Minibinder mutations against the ATP synthase epsilon chain

The starting design is a 69-residue minibinder that lays a strand, a helix and its N-terminal loop against the target, the ATP synthase epsilon chain from Mycoplasmatota. All structures and binding changes here are computed predictions, not observations.

Target: MKISVVTPHGELYNEDIDYVVVSSKMNGEFAILKDHIPIISSIDVGYVKMVRDEKELFTVVINGVVEHSNNIVNVIAQEAHVGLSKTSALDHLNTVREERLAENKRRNVDFAKAERELKKNIKDAKAGKM

Starting binder: QILENITELIIRFEEEKDEDGNTITKAIFEVRDKKGNSFRLVFEADGSGEASRRFFRALRRVFRRFEIQ

Here is the predicted structure of the unmutated complex.
Amino acid sequence: MKISVVTPHGELYNEDIDYVVVSSKMNGEFAILKDHIPIISSIDVGYVKMVRDEKELFTVVINGVVEHSNNIVNVIAQEAHVGLSKTSALDHLNTVREERLAENKRRNVDFAKAERELKKNIKDAKAGKM
Amino acid sequence: QILENITELIIRFEEEKDEDGNTITKAIFEVRDKKGNSFRLVFEADGSGEASRRFFRALRRVFRRFEIQ
């Protein structure tokens, strides 16, 4: 089985794995093993434990999705970090998130006005079923 | 939410400008299963960078893998 971890800032992980365990505050914990049926899960705040040859790595995630089909796991997240323990990865991720929030606040001065104008022009994109 | 038997997956894009004139793209990702359970996530990134394009491509790949019946 393969896993890919992608954020807006780059790909963090792309390797072969034996299985994953997904955990989040809102959904609890579940495992994805080889030949699992197709599944999609949101992660508000949580982690994906990645196991290969009985060795563990963790992807901690804020605002992401995990999907599996055909023995490919995709983790797609707004914020994520890969580390040896969930505690160290989460601590690092919180630090990066705080720095990015501060940067975004500096860049978003006066965007309230622009957002009102954009909302006037928002159209439903028809279902991306095509 | 943990969903199986997906019946609908929608990705919608909205754009706005930051104060420097850079495009910020928001992707609204919605998933529904056969039982009526659903979730919605919003992602955002600049719309012009190579990493951002790859990120949005990865989101679209999920859509194609679960293409709706």
């Amino acid at each position: 089985m393969k896993i890919s971890v992608v954020t807006p800032h780059g790909e963090l992980y792309n390797e072969d794995i034996d299985y994953v365990v997904v955990s989040s505050k809102m959904n609890g914990e579940f495992a994805i093993l080889k030949d699992h049926i197709p599944i999609i899960s949101s992660i508000d705040v949580g982690y994906v434990k990645m196991v290969r040859d009985e060795k563990e790595l963790f992807t901690v995630v804020i605002n992401g999705v995990v999907e599996h089909s055909n023995n490919i796991v995709n983790v797609i997240a707004q914020e994520a970090h890969v580390g040896l323990s969930k505690t160290s990865a989460l601590d690092h991720l919180n630090t990066v998130r705080e720095e990015r929030l501060a940067e975004n606040k500096r860049r978003n001065v006066d965007f309230a006005k622009a957002e009102r104008e954009l909302k006037k022009n928002i159209k439903d994109a028809k279902a991306g079923k095509m | 939410q943990i969903l199986e038997n997906i019946t609908e997956l929608i990705i919608r894009f909205e754009e706005e400008k930051d104060e420097d004139g850079n495009t910020i793209t928001k992707a609204i990702f919605e998933v529904r299963d056969k039982k009526g359970n659903s979730f919605r996530l919003v992602f955002e990134a600049d719309g012009s960078g190579e990493a951002s394009r790859r990120f949005f491509r990865a989101l679209r790949r999920v859509f194609r893998r679960f293409e709706i019946q």

The binder's third strand runs past target S42, N63, G64 and Q78. Its helix covers a largely nonpolar patch around target P8 and I76 and reaches E67, while its N-terminal loop lies along target I39 and I40.

Design 1. The mutations are L to D at position 59 and V to I at position 62. In the binder's helix, L59 rests on target I76 and V62 on E67. Once both are made, the binder is predicted to grip far more loosely than the running best, still the starting design. No reliable pose emerges. A charge against nonpolar I76 is the likelier culprit.

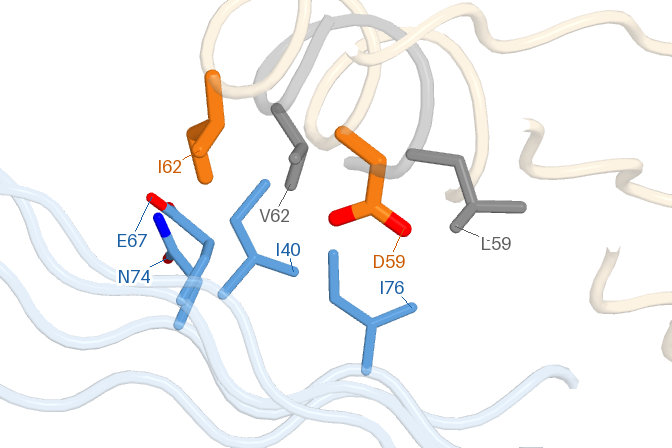
L59D and V62I overlaid on the earlier pose near target E67 and I76, with old side chains gray, new ones orange and target residues blue. Dashes in these pictures mark polar contacts in a single prediction; a bond that most other predictions lack is treated as absent in the text.

Design 2. E goes to F at position 4, D to E at 18, E to G at 44 and F to L at 55. Binder E4 touches target I37 and I39, D18 has no stable contact, E44's backbone hydrogen-bonds to Q78, and F55 covers V6, T7, P8, I76 and A77. The predicted binding verdict: worsened. F4 and G44 keep their contacts, but the pose shifts and L55 reaches only P8, suggesting that leucine underfills this patch.

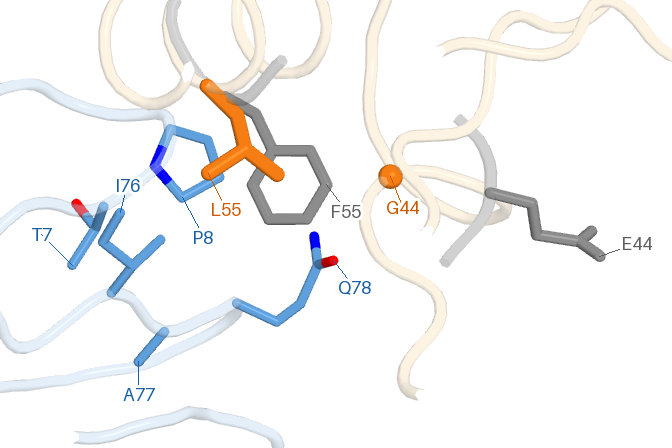
F55L and E44G near target P8, I76 and Q78, with the old binder overlaid on the new pose.

Design 3. E becomes S at position 8, off the interface, and L becomes F at 41, where the third strand meets target S42, G64 and V65. Compared with the running best, the pair is predicted to reduce affinity. F41 trades G64 for I40, and binder F39 loses target S41 and S42. The rigid ring may crowd the site.

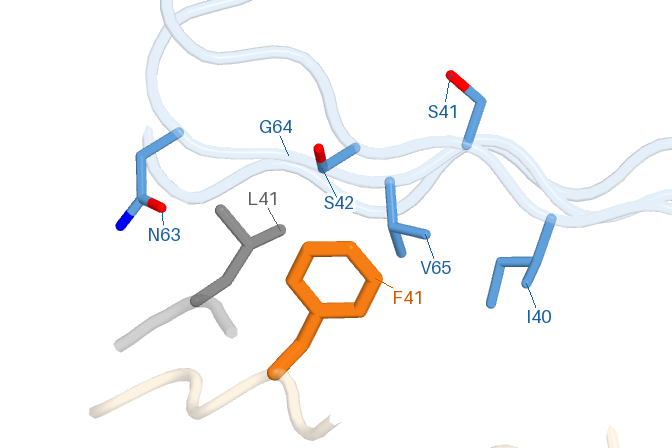
L41F beside target I40, S42, G64 and V65.

Design 4. The helix takes F to W at position 55, over the target's P8 patch, and R to Q at 65, which forms a salt bridge with target E67, hydrogen-bonds to S69 and touches I72. In this variant, the modelled interaction is greatly weakened. Q65 keeps only S69, W55 trades V6 for Q78, and binder A45 and A51 leave target P8 and H9. Tryptophan's bulk may be what displaces the binder.

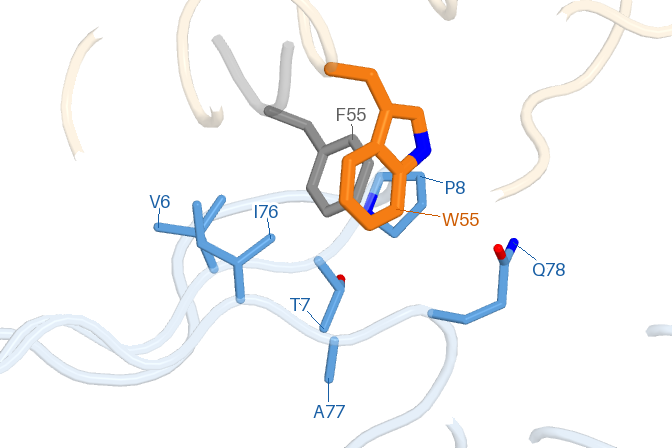
F55W among target V6, P8, I76 and Q78.

Design 5. L changes to Y at position 3, whose backbone pairs with target I40, and L to F at 59, against I76. When these enter the running best, predicted binding is sharply weakened, with no dependable pose. Either ring could be responsible, though position 59 may need leucine's shape as well as its nonpolarity.

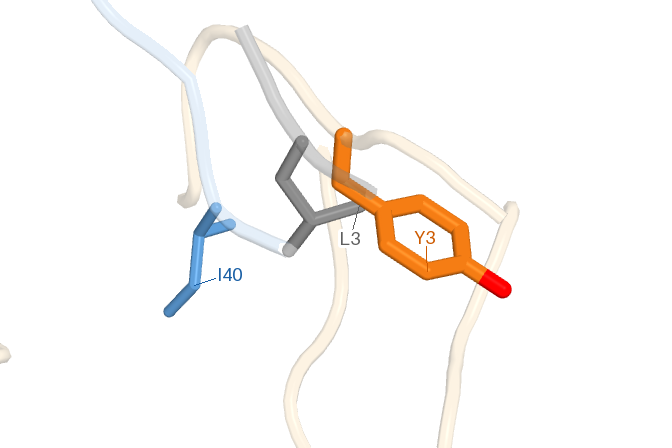
L3Y beside target I40.

Design 6. The mutations are R to D at position 12, away from the target, and L to M at 41, against target S42, G64 and V65. Their predicted status: affinity retained. M41 keeps those contacts and adds N63, so a flexible chain of similar size seems to fit. Neither mutation is kept.

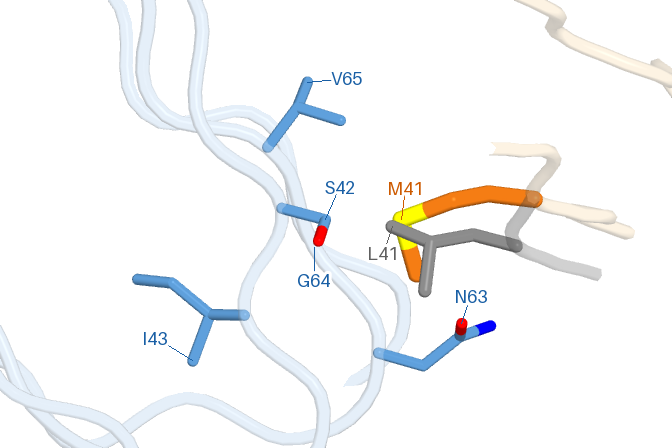
L41M near target S42, N63, G64 and V65.

Design 7. E goes to K at position 16, V to I at 31, A to V at 51 and R to L at 54. Binder E16 has no stable contact, V31 touches target I40, A51 touches H9, and R54 grazes E11. With these made, the binder is expected to hold more loosely than the running best. I31 keeps I40 and V51 adds P8, but L54 leaves E11, binder F55 loses A77 and R65 loses its salt bridge. Extra bulk at 51 may unsettle the helix.

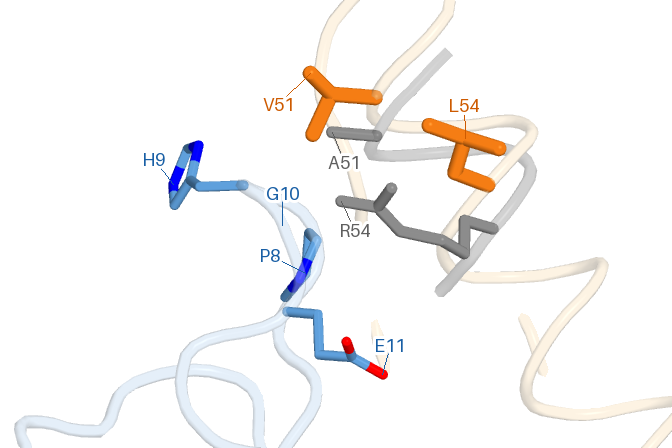
A51V and R54L near target P8, H9 and E11.

Design 8. D becomes P at position 18, in the first strand, and I becomes L at 68, at the helix's end. Neither contacts the target consistently. The computed binding verdict: steady. The replacements also stay clear of the interface and are not kept.

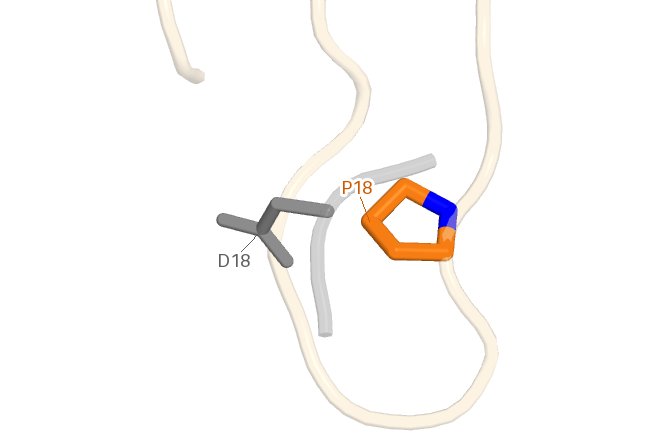
D18P, with the old binder overlaid on the new pose and no target residue close enough to draw.

Design 9. R changes to H at position 12, off the interface, and R to N at 65, the partner of target E67 and S69. The pair is predicted to preserve the running best's affinity. N65 only brushes E67, S69 and N74, so the salt bridge appears dispensable, which points to W55 as the trouble in design 4. The running best stands.

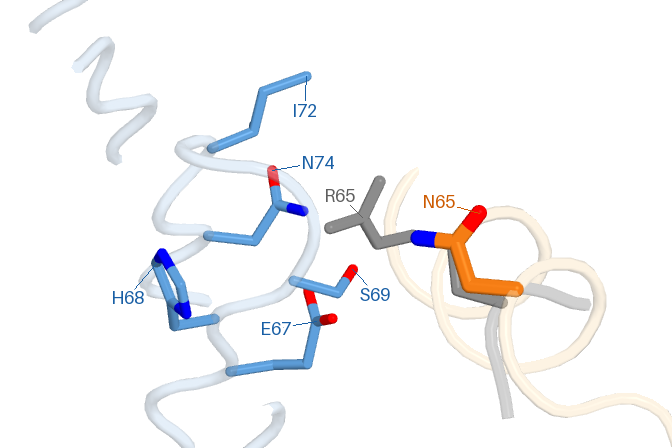
R65N near target E67, S69 and N74.

Design 10. E goes to V at position 16, clear of the target, and F to R at 55, on the patch around target P8 and I76. The modelled interaction is much weaker in this variant, and no trustworthy pose forms. Arginine probably brings charge to a surface that favors a nonpolar ring.

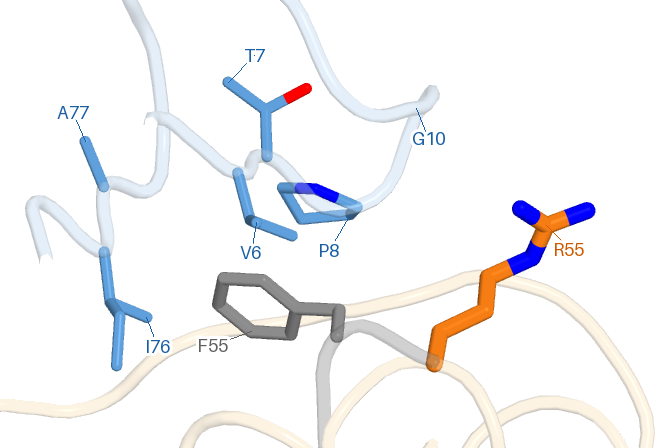
F55R overlaid on the earlier pose near target V6, P8 and I76.

Design 11. The mutations are E to R at position 19, a loop residue grazing target R106, and R to A at 65, opposite E67. With both introduced, predicted binding is essentially unchanged. R19 still grazes R106 and A65 hardly reaches E67 or S69, again suggesting that the salt bridge adds little. Neither is kept.

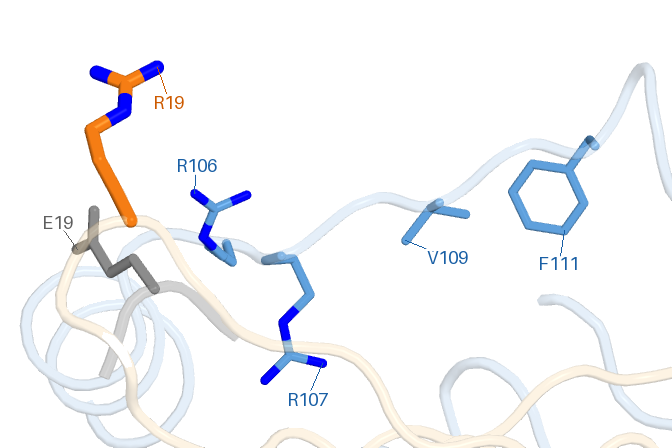
E19R near target R106 and R107.

Design 12. T becomes I at position 25, in the second strand, and F becomes V at 63, in the helix. Neither has a lasting target contact. Their predicted status: affinity improved. The new residues make none either, and binder F66 loses target I40, so the contacts do not explain the gain. This becomes the running best.

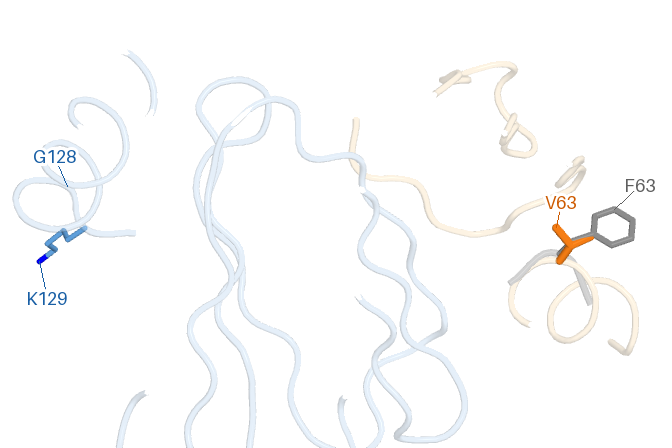
F63V with target G128 and K129.

Design 13. F changes to W at position 29, where the second strand meets target I40 and V65, and F to L at 56, off the interface. Once these are made, the binder is predicted to grip more tightly than the running best. W29 keeps both partners, binder S52 gains a backbone hydrogen bond to target P8, and F66 regains I40, though V31 slips off it. The larger ring may cover this nonpolar surface better, but L56 could also contribute. Both are carried forward.

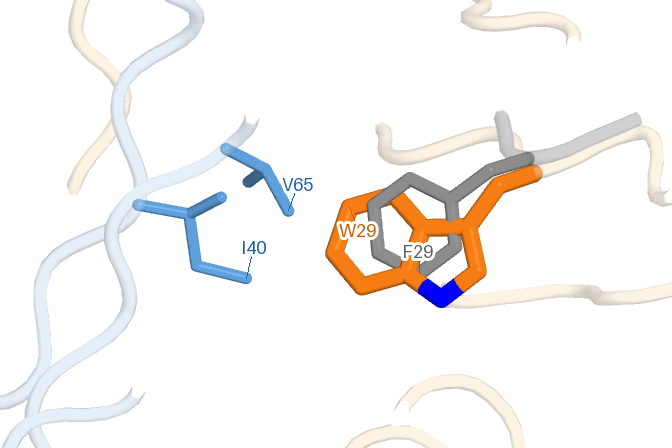
F29W against target I40 and V65.

Design 14. V goes to Q at position 31, L to Q at 41, D to P at 46 and S to G at 52. Binder V31 grazes target I40, L41 touches S42 and V65, D46 has no stable contact, and S52's backbone bonds to P8. The predicted binding verdict: improved. In a shifted pose, both glutamines hydrogen-bond to S42, and Q41 also touches N63 and bonds to the G64 backbone. P46 lies against P8 and H9, while G52 keeps the backbone bond. The amides plausibly satisfy polar groups that nonpolar chains only covered, though no mutation is isolated. All four join the running best.

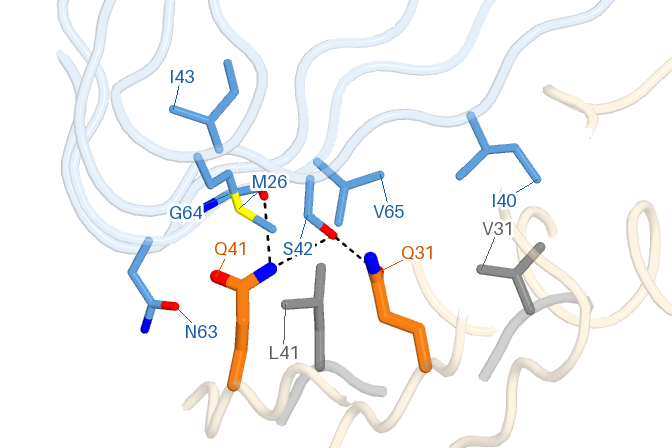
V31Q and L41Q around target S42, N63 and G64.

Design 15. Q becomes R at position 41, which engages target S42, N63 and G64, and F becomes W at 66, against I40. Compared with the running best, the pair is predicted to reduce affinity greatly. W66 keeps I40. R41 keeps S42 but leaves N63 and G64 for D44, and binder Q31 loses its bond to S42. Arginine may be too long for this polar network.

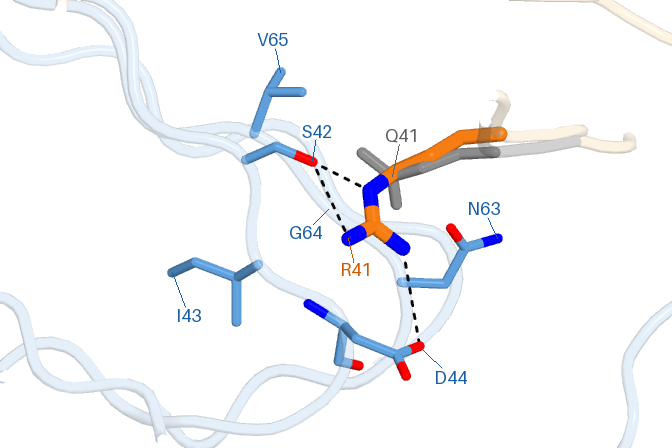
Q41R near target S42, D44, N63 and G64.

Design 16. V changes to N at position 42, a strand residue brushing target Q78, and A to V at 58, against I76. In this variant, the computed interaction is weakened. N42 gains a backbone hydrogen bond to N63 and V58 keeps I76, so the contacts leave the loss unexplained. Both replacements may suit their secondary structure less well.

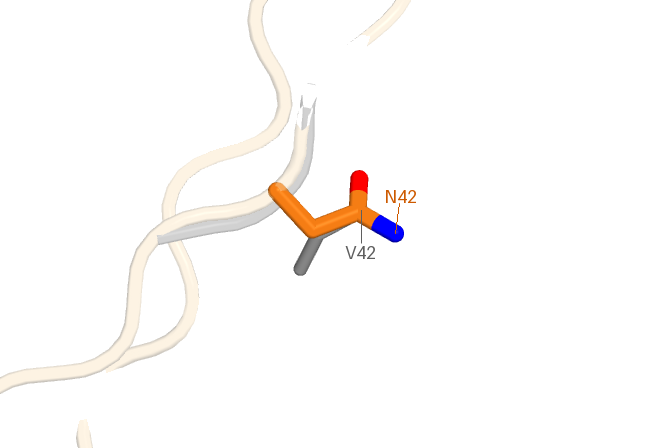
V42N, with no target residue close enough to draw.

Design 17. The third strand takes F to P at position 43, against target N63 and G64, and E to A at 44, whose backbone bonds to Q78. When these are introduced, predicted binding is severely weakened and no credible pose remains. Proline removes both the ring and a backbone NH, probably distorting the strand.

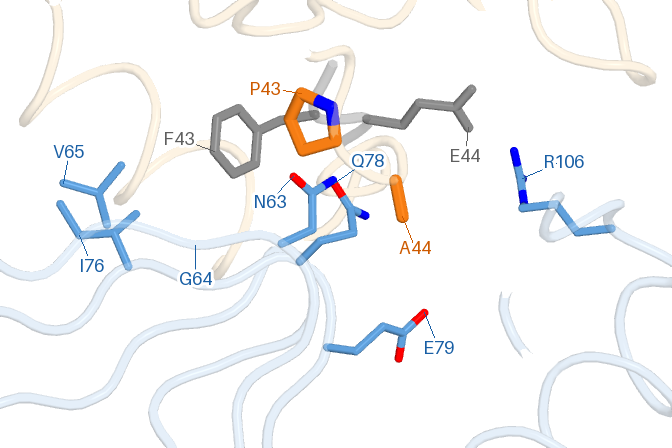
F43P and E44A overlaid on the earlier pose near target N63, G64 and Q78.

Design 18. I goes to R at position 24, off the interface, and W to Y at 29, which covers target I40 and V65 and now hydrogen-bonds to S42. Their predicted status: affinity diminished. Y29 retains only V65, suggesting that tryptophan's broad ring and NH suit this mixed surface better.

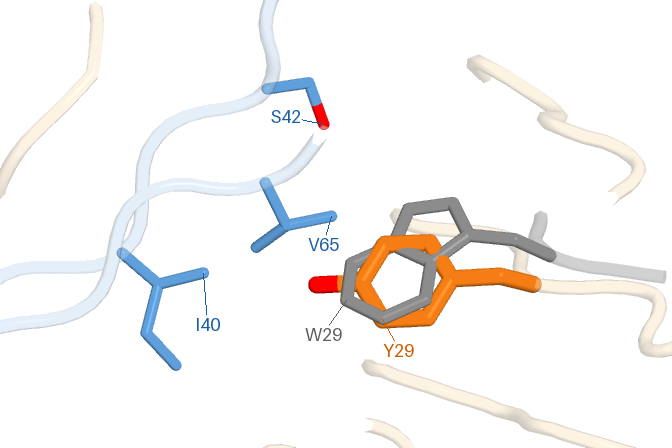
W29Y near target I40, S42 and V65.

Design 19. Q becomes S at position 1, which skims target P38, and F becomes V at 39, against M26, S42 and D44. With both made, the binder is expected to grip about as tightly as the running best. S1 hydrogen-bonds to N27, while V39 keeps only M26. The changes may offset each other, and neither is kept.

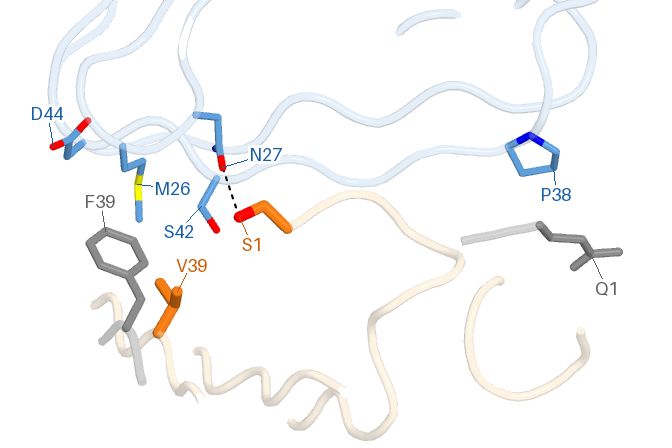
Q1S and F39V near target M26, N27, S42 and D44.

The best overall is design 14, which carries the mutations of designs 12, 13 and 14 and is predicted to bind far better than the start.

Final binder: QILENITELIIRFEEEKDEDGNTIIKAIWEQRDKKGNSFRQVFEAPGSGEAGRRFLRALRRVVRRFEIQ

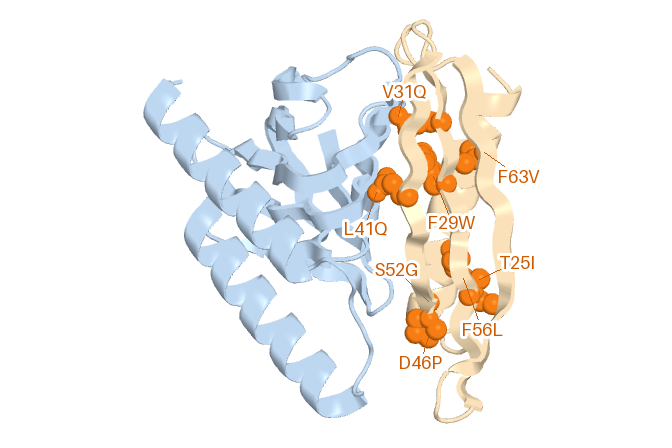
The final complex, with the target pale blue, the binder pale orange and side chains that differ from the start as orange spheres.

The predictions favor a binder that combines nonpolar cover with neutral hydrogen bonding, although mutations were always tested together. On the helix, they favor F55 over the target's V6, P8 and I76 patch, with A58 and L59 against I76 and P46 nearby on P8 and H9. On the sheet, they favor W29 across target I40 and V65, Q31 and Q41 around S42, and an intact strand through F43 and E44. Binder positions 12 and 65 appear tolerant. They disfavor resizing F55, charge at 55 or 59, a ring at 59, phenylalanine or arginine at 41, and proline at 43.